A lysine projected from a helix of the target, a bacterial GIY-YIG domain-containing protein, at the point where both chains of the starting antibody Fv met it. Around it lay basic and hydrophobic helical residues and a neighboring strand. All structures below, and all verdicts on whether a substitution helped, hurt or left binding alone, were computed rather than measured.

Target sequence: MFHYVYVLESLKNSSLYVGLTKNLKTRLQEHNRGLNFSTKSHKPWRIVYCEAFLNGDDAVRRERYLKTNQGARLLKRMLKEYFYSKRLKN

Starting design: VH: QVQLVQSGAEVKKPGASVKVSCKAFGYTFTGYEIHWVRQAPGQGLEWVGWIDPNSGDTNYAQKFQGRVTMTRDTSISTAYMELSRLRSDDTAVYYCARLLVLYWAFDDGQYWGQGTMVTVSS VL: DIQMTQSPSSVSASVGDRVTIACRASQSVDNLLNWYQQRPGKAPQLLIYAASVLESGVPSRFSGSGSGTDFTLTINSLQPEDFATYYCQQDWDDNVTFGGGTKLEIK

A model of the two together, with the target as the first chain:
């Protein structure tokens, strides 16, 4: 069973959120039902990136890293084309 | 409340160095980069660089590479910018700022220091 | 470094006017483009982030648009407090760069 480190983007205001779960579908539904305090104000959300880890401790360390400024800079580079394509569809 | 408080104005001669401090209040100092931005009188904003207070890693604008050093003291939540071999065109207000890297749902915005005037004159 | 070019460098306008300010990047910055307002003697204040999202407390007469290399700040129905200098800033690259600024003056 994999542990997923995932990134959400708000469809309301384009803000981002990073989390960790074993079940992406269920966790996304929880966010979009307003069941998470940090994300309820800007629902609905969509998953824009995820990484899978077999080991849970590796996943926790990765989630922590993506919350840092250096992790955020890495995420900017990894999702470069997504952000460009999103703007072209507007 | 989040606040960045900078050291007072400096007057320097060409060739000298200046060190400006920026003390952070109201948040976890090591969690956010500190950026330095300057503005010459009547001119626009110019980014100098940033420091990651957690690691001490820095990134400087090419123009300042070799003349600027950014440091921090995490025990007193204070960042420093030192600019050496000063010239008259280094005369500016120097700001420290906590800028956004990405917009996270948990971030509470940007904060700027009040600015420090550095005057370089013969 | 990514060069940010603003135009015009200054504009004169009257209260009630609509003003547009342009910002062009030398290479794509996707939507990681911010707009700032700076009043004389004050530090800059963030108006718009992610090209088009208003910062909390910013009046709805401000709007931002664009992506990639070409961006626009629009101010509808200018108010007396809007006469200030405006800067664009990219934060796509690890090296931050600002535009040269646009001074908005009362006519």
């Amino acid at each position: 069973m994999f542990h997923y480190v995932y990134v959400l983007e708000s469809l309301k205001n384009s803000s981002l959120y990073v989390g960790l779960t074993k079940n992406l579908k269920t966790r996304l539904q929880e966010h979009n039902r307003g069941l998470n305090f940090s994300t309820k104000s800007h629902k609905p959300w969509r998953i824009v990136y995820c990484e899978a880890f077999l080991n849970g401790d590796d996943a926790v360390r990765r989630e922590r890293y993506l919350k840092t400024n250096q992790g955020a800079r890495l995420l900017k580079r990894m999702l470069k084309e997504y952000f460009y394509s999103k703007r072209l569809k507007n | 409340q989040v606040q960045l408080v900078q050291s007072g104005a400096e007057v320097k001669k060409p060739g000298a160095s200046v060190k400006v401090s920026c003390k952070a209040f109201g948040y976890t100092f090591t969690g956010y980069e500190i950026h330095w931005v300057r503005q010459a009188p009547g001119q626009g904003l110019e980014w100098v660089g940033w420091i990651d207070p957690n690691s001490g890693d820095t990134n400087y604008a090419q123009k300042f590479q070799g003349r600027v050093t950014m440091t921090r003291d995490t025990s007193i939540s204070t960042a420093y910018m030192e600019l050496s071999r000063l010239r008259s065109d280094d005369t500016a207000v120097y700001y420290c700022a906590r800028l956004l890297v990405l917009y996270w749902a948990f971030d509470d915005g940007q904060y700027w220091g009040q600015g420090t005037m550095v005057t370089v004159s013969s | 470094d990514i060069q940010m070019t603003q135009s015009p460098s200054s504009v004169s306008a009257s209260v009630g006017d609509r003003v547009t300010i342009a910002c062009r990047a030398s290479q794509s910055v996707d939507n990681l483009l911010n707009w700032y307002q700076q009043r004389p003697g004050k530090a800059p204040q963030l108006l718009i982030y992610a090209a088009s999202v208003l910062e909390s407390g910013v009046p709805s007469r401000f709007s931002g648009s664009g992506s990639g290399t070409d961006f626009t700040l629009t101010i509808n129905s200018l108010q007396p407090e809007d006469f200030a200098t405006y800067y664009c800033q990219q934060d796509w690259d690890d090296n931050v760069t600002f535009g040269g600024g646009t001074k908005l003056e009362i006519k």

Numbering runs sequentially along each chain. Antibody residues are marked heavy or light, and all others, including that lysine, Lys76, belong to the target. Each mutant was made from the best design so far, the incumbent, and compared with it.

## Light D91R

Light D91R weakened predicted binding. Light Asp91, in CDR-L3, had formed a salt bridge and a backbone hydrogen bond with Lys76. The mutant could not be placed reliably, but a long, positive side chain was probably a poor neighbor for the lysine.

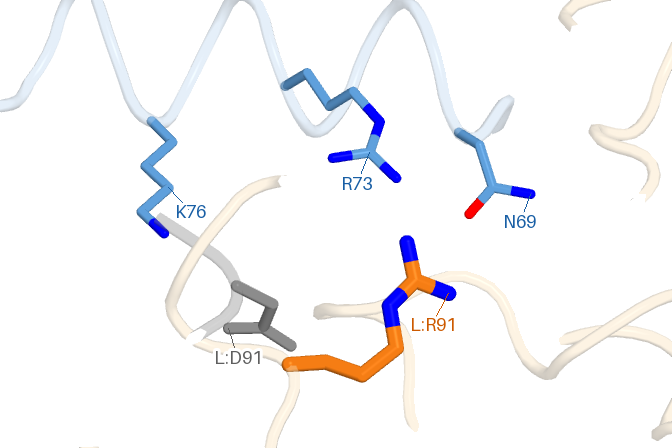
Light D91R near Asn69, Arg73 and Lys76, with the old side chain gray, the new one orange and target residues blue. Only one of the repeated predictions is pictured each time, with dashes for its possible hydrogen bonds; the text goes by what most predictions agree on, which may be fewer bonds.

## Heavy L102Y

Heavy L102Y underperformed in silico. In CDR-H3, heavy Leu102 had nestled among Leu16, Ala72, Leu75 and Lys76. No dependable pose emerged with tyrosine, whose ring and hydroxyl may have been too large and polar for this mostly aliphatic spot.

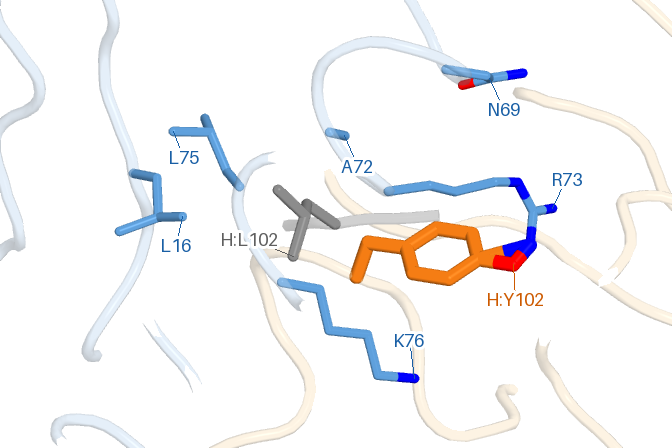
Heavy L102Y among Leu16, Ala72, Leu75 and Lys76.

## Light D91N

Light D91N was predicted to be beneficial and gave the new incumbent. Asparagine gave up the salt bridge to Lys76 but kept the backbone hydrogen bond. Elsewhere, heavy Gly31 and Tyr32 engaged Asn69, and heavy Phe106 reached Val18. Taken with the arginine result, this suggested that the position suited a compact polar residue and did not need a negative charge.

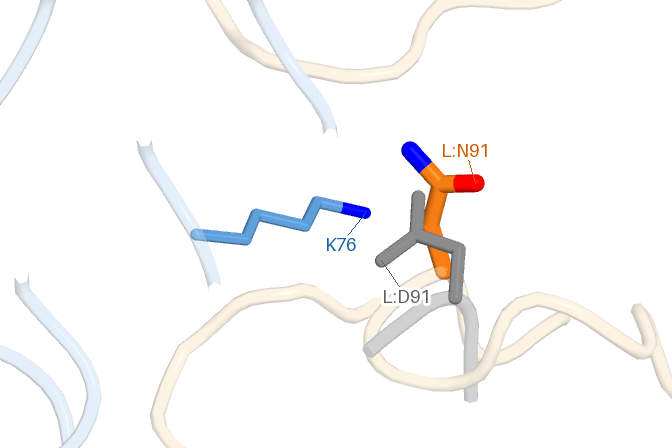
Light D91N beside Lys76.

## Heavy Y32H and V101A

With heavy Y32H and V101A together, the modelled interaction became far weaker. Heavy Tyr32 had touched Asn69, while heavy Val101 had lain against Asn69, Ala72 and Arg73 and shared a backbone hydrogen bond with Lys76. Smaller side chains may have covered this helix poorly, though the mutant's pose was uncertain and neither substitution was isolated.

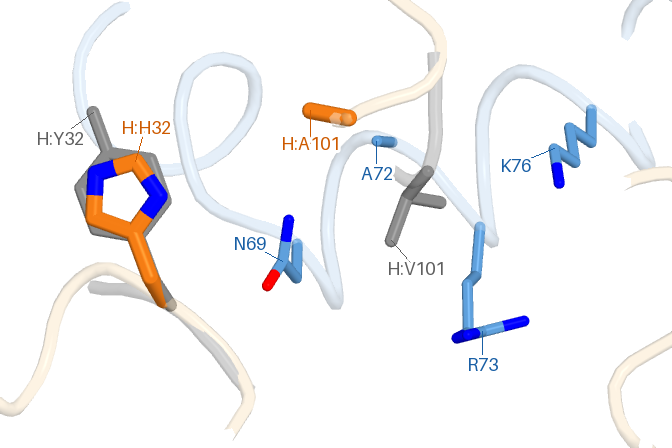
Heavy Y32H and V101A laid onto the earlier design's pose, near Asn69, Ala72, Arg73 and Lys76.

## Heavy D52Q

Heavy D52Q was predicted to be neutral and was not kept. Both side chains rested against Gln70 from CDR-H2, so this contact appeared tolerant of a change in length and charge.

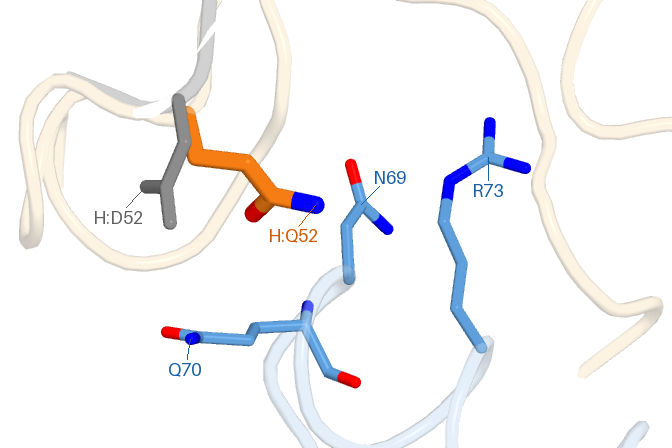
Heavy D52Q near Asn69, Gln70 and Arg73.

## Heavy V101Q and W104L

Pairing heavy V101Q with W104L was computed to be highly unfavorable. Heavy Trp104 had spanned strand and helix, contacting Leu16, Tyr17, Val18 and Leu75. Leucine offered less surface, and glutamine brought a polar group to the valine's place by Ala72. Either could have been responsible, and the new contacts could not be established.

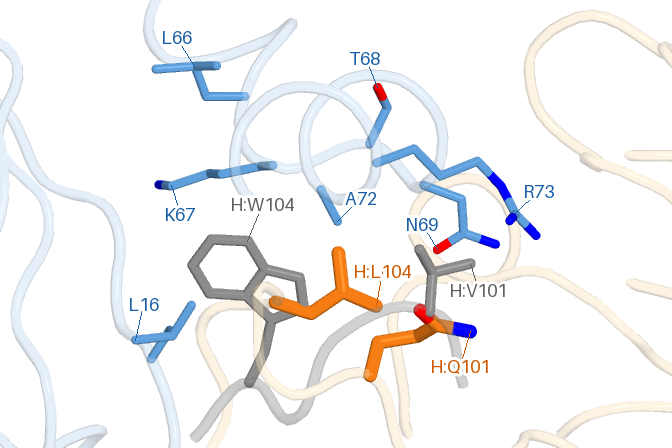
Heavy V101Q and W104L with Leu16, Leu66, Asn69, Ala72 and Arg73.

## Heavy W50E

Heavy W50E left predicted binding far weaker. The ring of heavy Trp50 had lain against Arg73. Glutamate could in principle pair with arginine, yet no trustworthy pose resulted, suggesting that a broad aromatic face mattered more here than opposite charge.

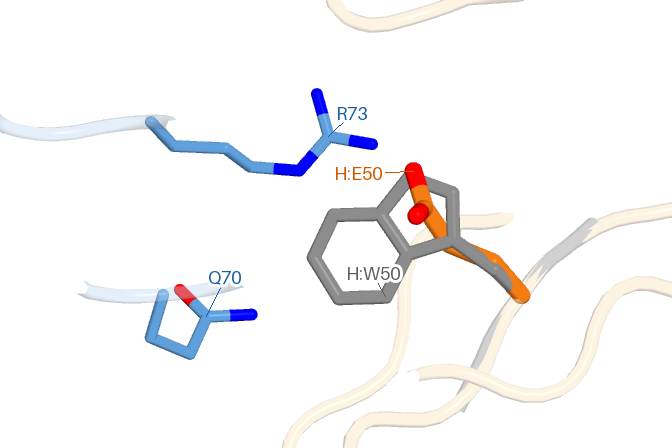
Heavy W50E laid onto the earlier design's pose, beside Gln70 and Arg73.

## Light D30A

Light D30A outperformed the incumbent by a wide margin in silico and was carried forward. Light Asp30, in CDR-L1, had contacted Phe83 and formed a salt bridge with Arg87, whereas alanine sat against Phe83 and Tyr84. Light Trp92 gained hydrogen bonds with Lys76 and Tyr84, although heavy CDR-H1 lost contacts with Asn69. A small nonpolar residue plausibly let the light chain settle onto the aromatic patch.

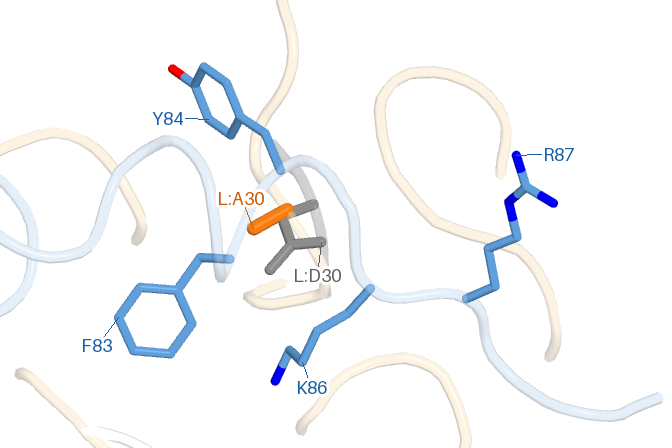
Light D30A near Phe83, Tyr84, Lys86 and Arg87.

## Heavy V101Y and Y103F

The combination of heavy V101Y and Y103F was predicted to be strongly deleterious. Heavy Tyr103 had bonded to Leu16 backbone to backbone, which needs no hydroxyl, while a ring replacing heavy Val101 might have crowded the helix around Ala72. With no reliable pose, the blame could not be assigned.

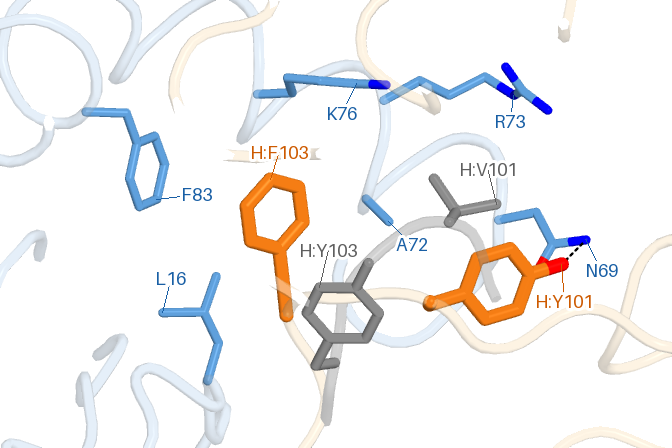
Heavy V101Y and Y103F with Leu16, Asn69, Ala72, Arg73 and Lys76.

## Light V53Y

Light V53Y left predicted binding about the same, and the incumbent stayed. Tyrosine kept the valine's contact with Asn13 and added Ser14, while heavy Leu102 reached Phe83. The extra contact apparently brought no net benefit.

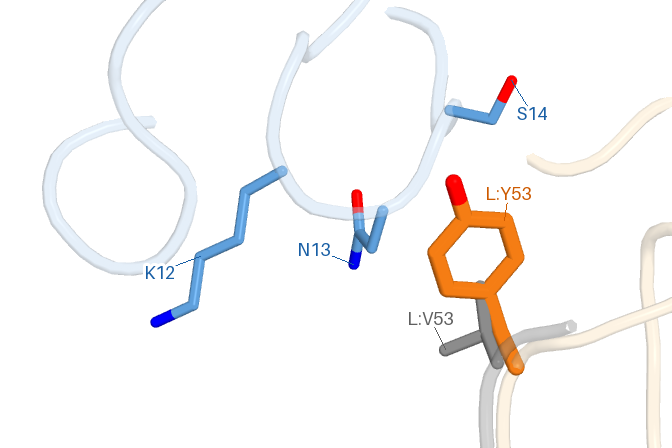
Light V53Y beside Lys12, Asn13 and Ser14.

## Heavy F106G and light L32F

Heavy F106G with light L32F strengthened the modelled interaction, and both entered the incumbent. Light Phe32 retained the leucine's contact with Lys76 and extended to Phe83, and light Ser67 met Arg87. Heavy Phe106 by then had no consistent partner, and glycine only grazed Ser38. Aromatic packing was a plausible explanation, but removing the heavy-chain ring may also have helped.

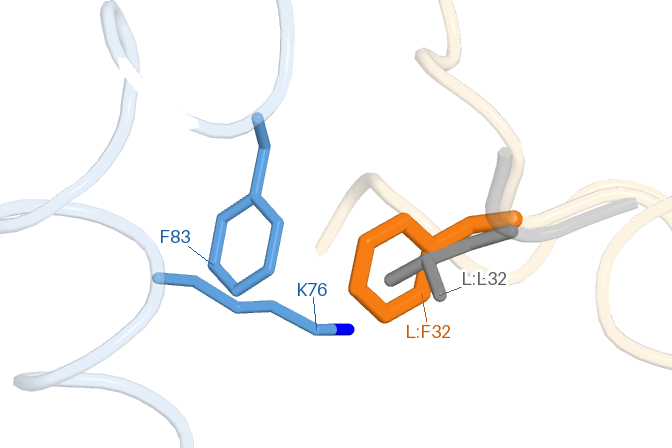
Light L32F with Lys76 and Phe83.

## Heavy A105P

Heavy A105P underperformed badly in silico. Proline preserved the alanine's contacts with Tyr17 and Trp45 but lost its main-chain hydrogen bond to Leu16. Proline has no amide hydrogen to donate, so it probably disrupted the pairing of CDR-H3 with the target strand.

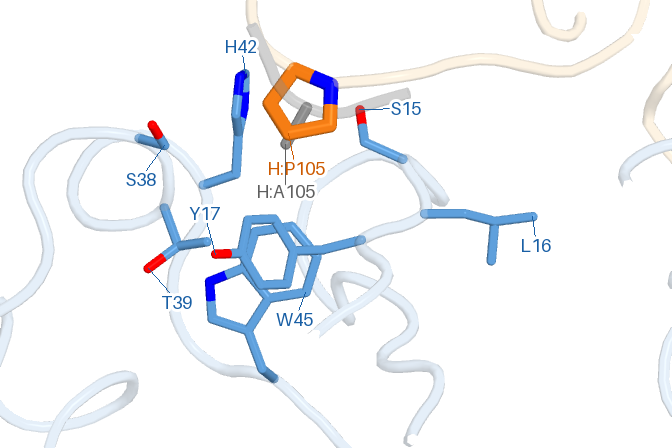
Heavy A105P near Leu16, Tyr17 and Trp45.

## Heavy Y103W and light D94L

For heavy Y103W with light D94L, predicted binding was much weaker. Heavy Trp103 maintained the backbone bond to Leu16. Light Leu94 still touched Arg73 but could not replace the aspartate's salt bridge, and light Trp92 and Ser67 lost hold of Lys76 and Arg87, respectively. The missing charge may have mattered, although the larger ring could not be excluded.

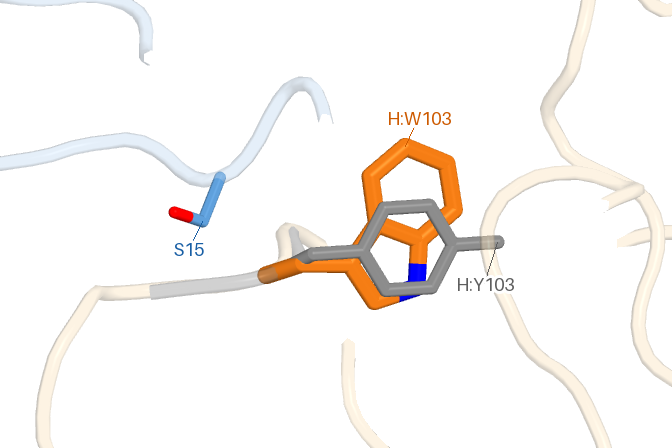
Heavy Y103W beside Ser15.

## Heavy V101L and light W92L

Heavy V101L plus light W92L was computed to be very unfavorable. Heavy Leu101 reproduced the valine's contacts. Light Trp92 had stretched across Lys76, Lys80, Phe83 and Tyr84, whereas leucine merely brushed Lys76, and light Ala30 also lost Tyr84. Heavy Asp52 gained a hydrogen bond to Gln70. The losses pointed toward the missing tryptophan, though it was not tested separately.

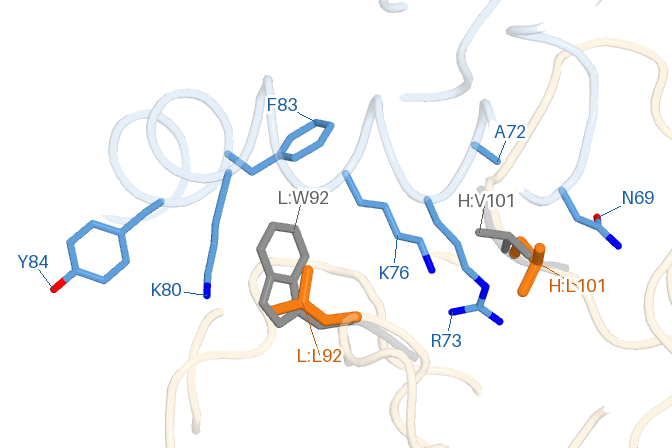
Heavy V101L and light W92L with Ala72, Lys76, Lys80, Phe83 and Tyr84.

## Heavy W50S and light W92Q

After heavy W50S and light W92Q, the modelled interaction weakened sharply. Heavy Ser50 no longer held Arg73, and light Gln92 only skimmed Lys76 and Tyr84. Heavy CDR-H1 gained contacts with Asn69 and Gln70 as others disappeared, including that of light Ala30 with Phe83. Smaller polar residues seemed unable to stand in for one or both indole rings.

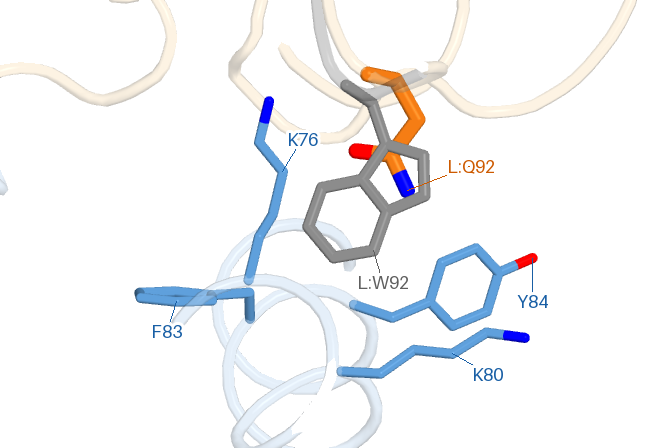
Light W92Q near Lys76, Lys80, Phe83 and Tyr84.

## Heavy D57N

Heavy D57N matched the incumbent in silico and was not adopted. The aspartate's hydrogen bond to Gln70 faded to a glancing contact, implying that it had contributed little.

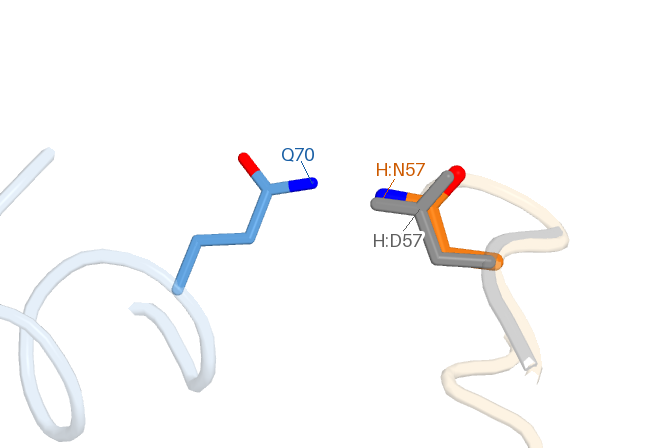
Heavy D57N beside Gln70.

## Heavy Y32F and Y103F

Heavy Y32F with Y103F was predicted to be deleterious. Heavy Phe32 engaged Asn69 more fully than tyrosine had, its neighbors gained backbone bonds there, and heavy Phe103 stayed bonded to Leu16. However, heavy Ala105 lost Tyr17, and heavy Asp57 lost its bond to Gln70. These mixed changes did not clearly explain the result.

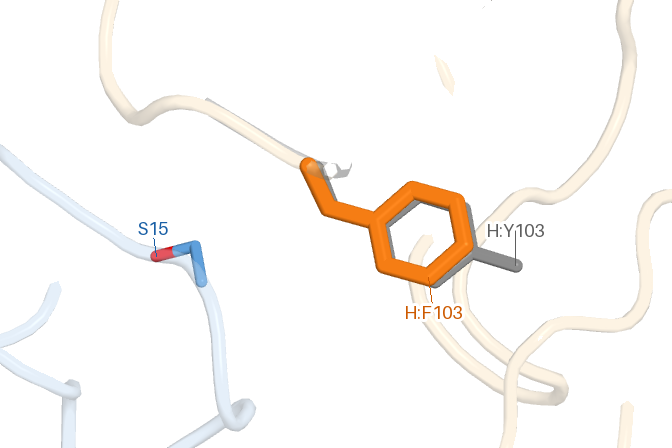
Heavy Y103F beside Ser15.

## The best design and what the predictions favored

Final sequence: VH: QVQLVQSGAEVKKPGASVKVSCKAFGYTFTGYEIHWVRQAPGQGLEWVGWIDPNSGDTNYAQKFQGRVTMTRDTSISTAYMELSRLRSDDTAVYYCARLLVLYWAGDDGQYWGQGTMVTVSS VL: DIQMTQSPSSVSASVGDRVTIACRASQSVANFLNWYQQRPGKAPQLLIYAASVLESGVPSRFSGSGSGTDFTLTINSLQPEDFATYYCQQNWDDNVTFGGGTKLEIK

The overall best carried light D30A, L32F and D91N with heavy F106G. Its predicted binding was far stronger than the start's, and its interface was modelled with confidence.

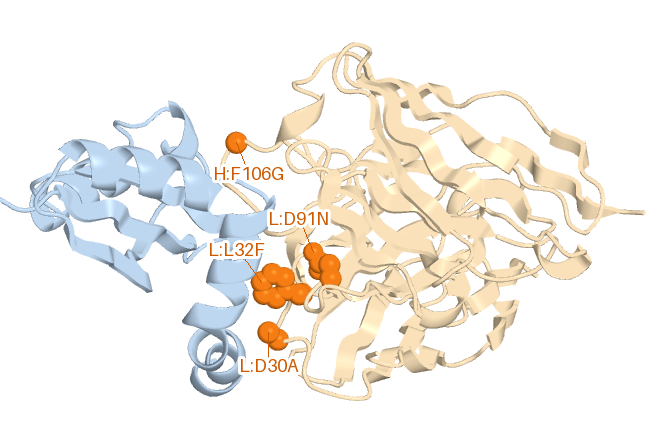
The final complex, with the target pale blue, the binder pale orange and side chains that differ from the start as orange spheres.

In the heavy chain, the predictions favored hydrophobic Val101, Leu102 and Trp104 against the helix and strand, with the backbones of heavy Tyr103 and Ala105 paired to Leu16. Arg73 was best served by aromatic heavy Trp50 alongside acidic heavy Glu33 and light Asp94. From Lys76 to Tyr84, the preferred set was compact, polar light Asn91, small light Ala30, and aromatic light Phe32 and Trp92. Several of these preferences rested on paired substitutions, and heavy Glu33 was never varied.

Heavy positions 52 and 57 and light position 53 tolerated the substitutions tried. The predictions argued against arginine beside Lys76, tyrosine at heavy 102, proline at heavy 105, and trading the interface tryptophans for smaller side chains.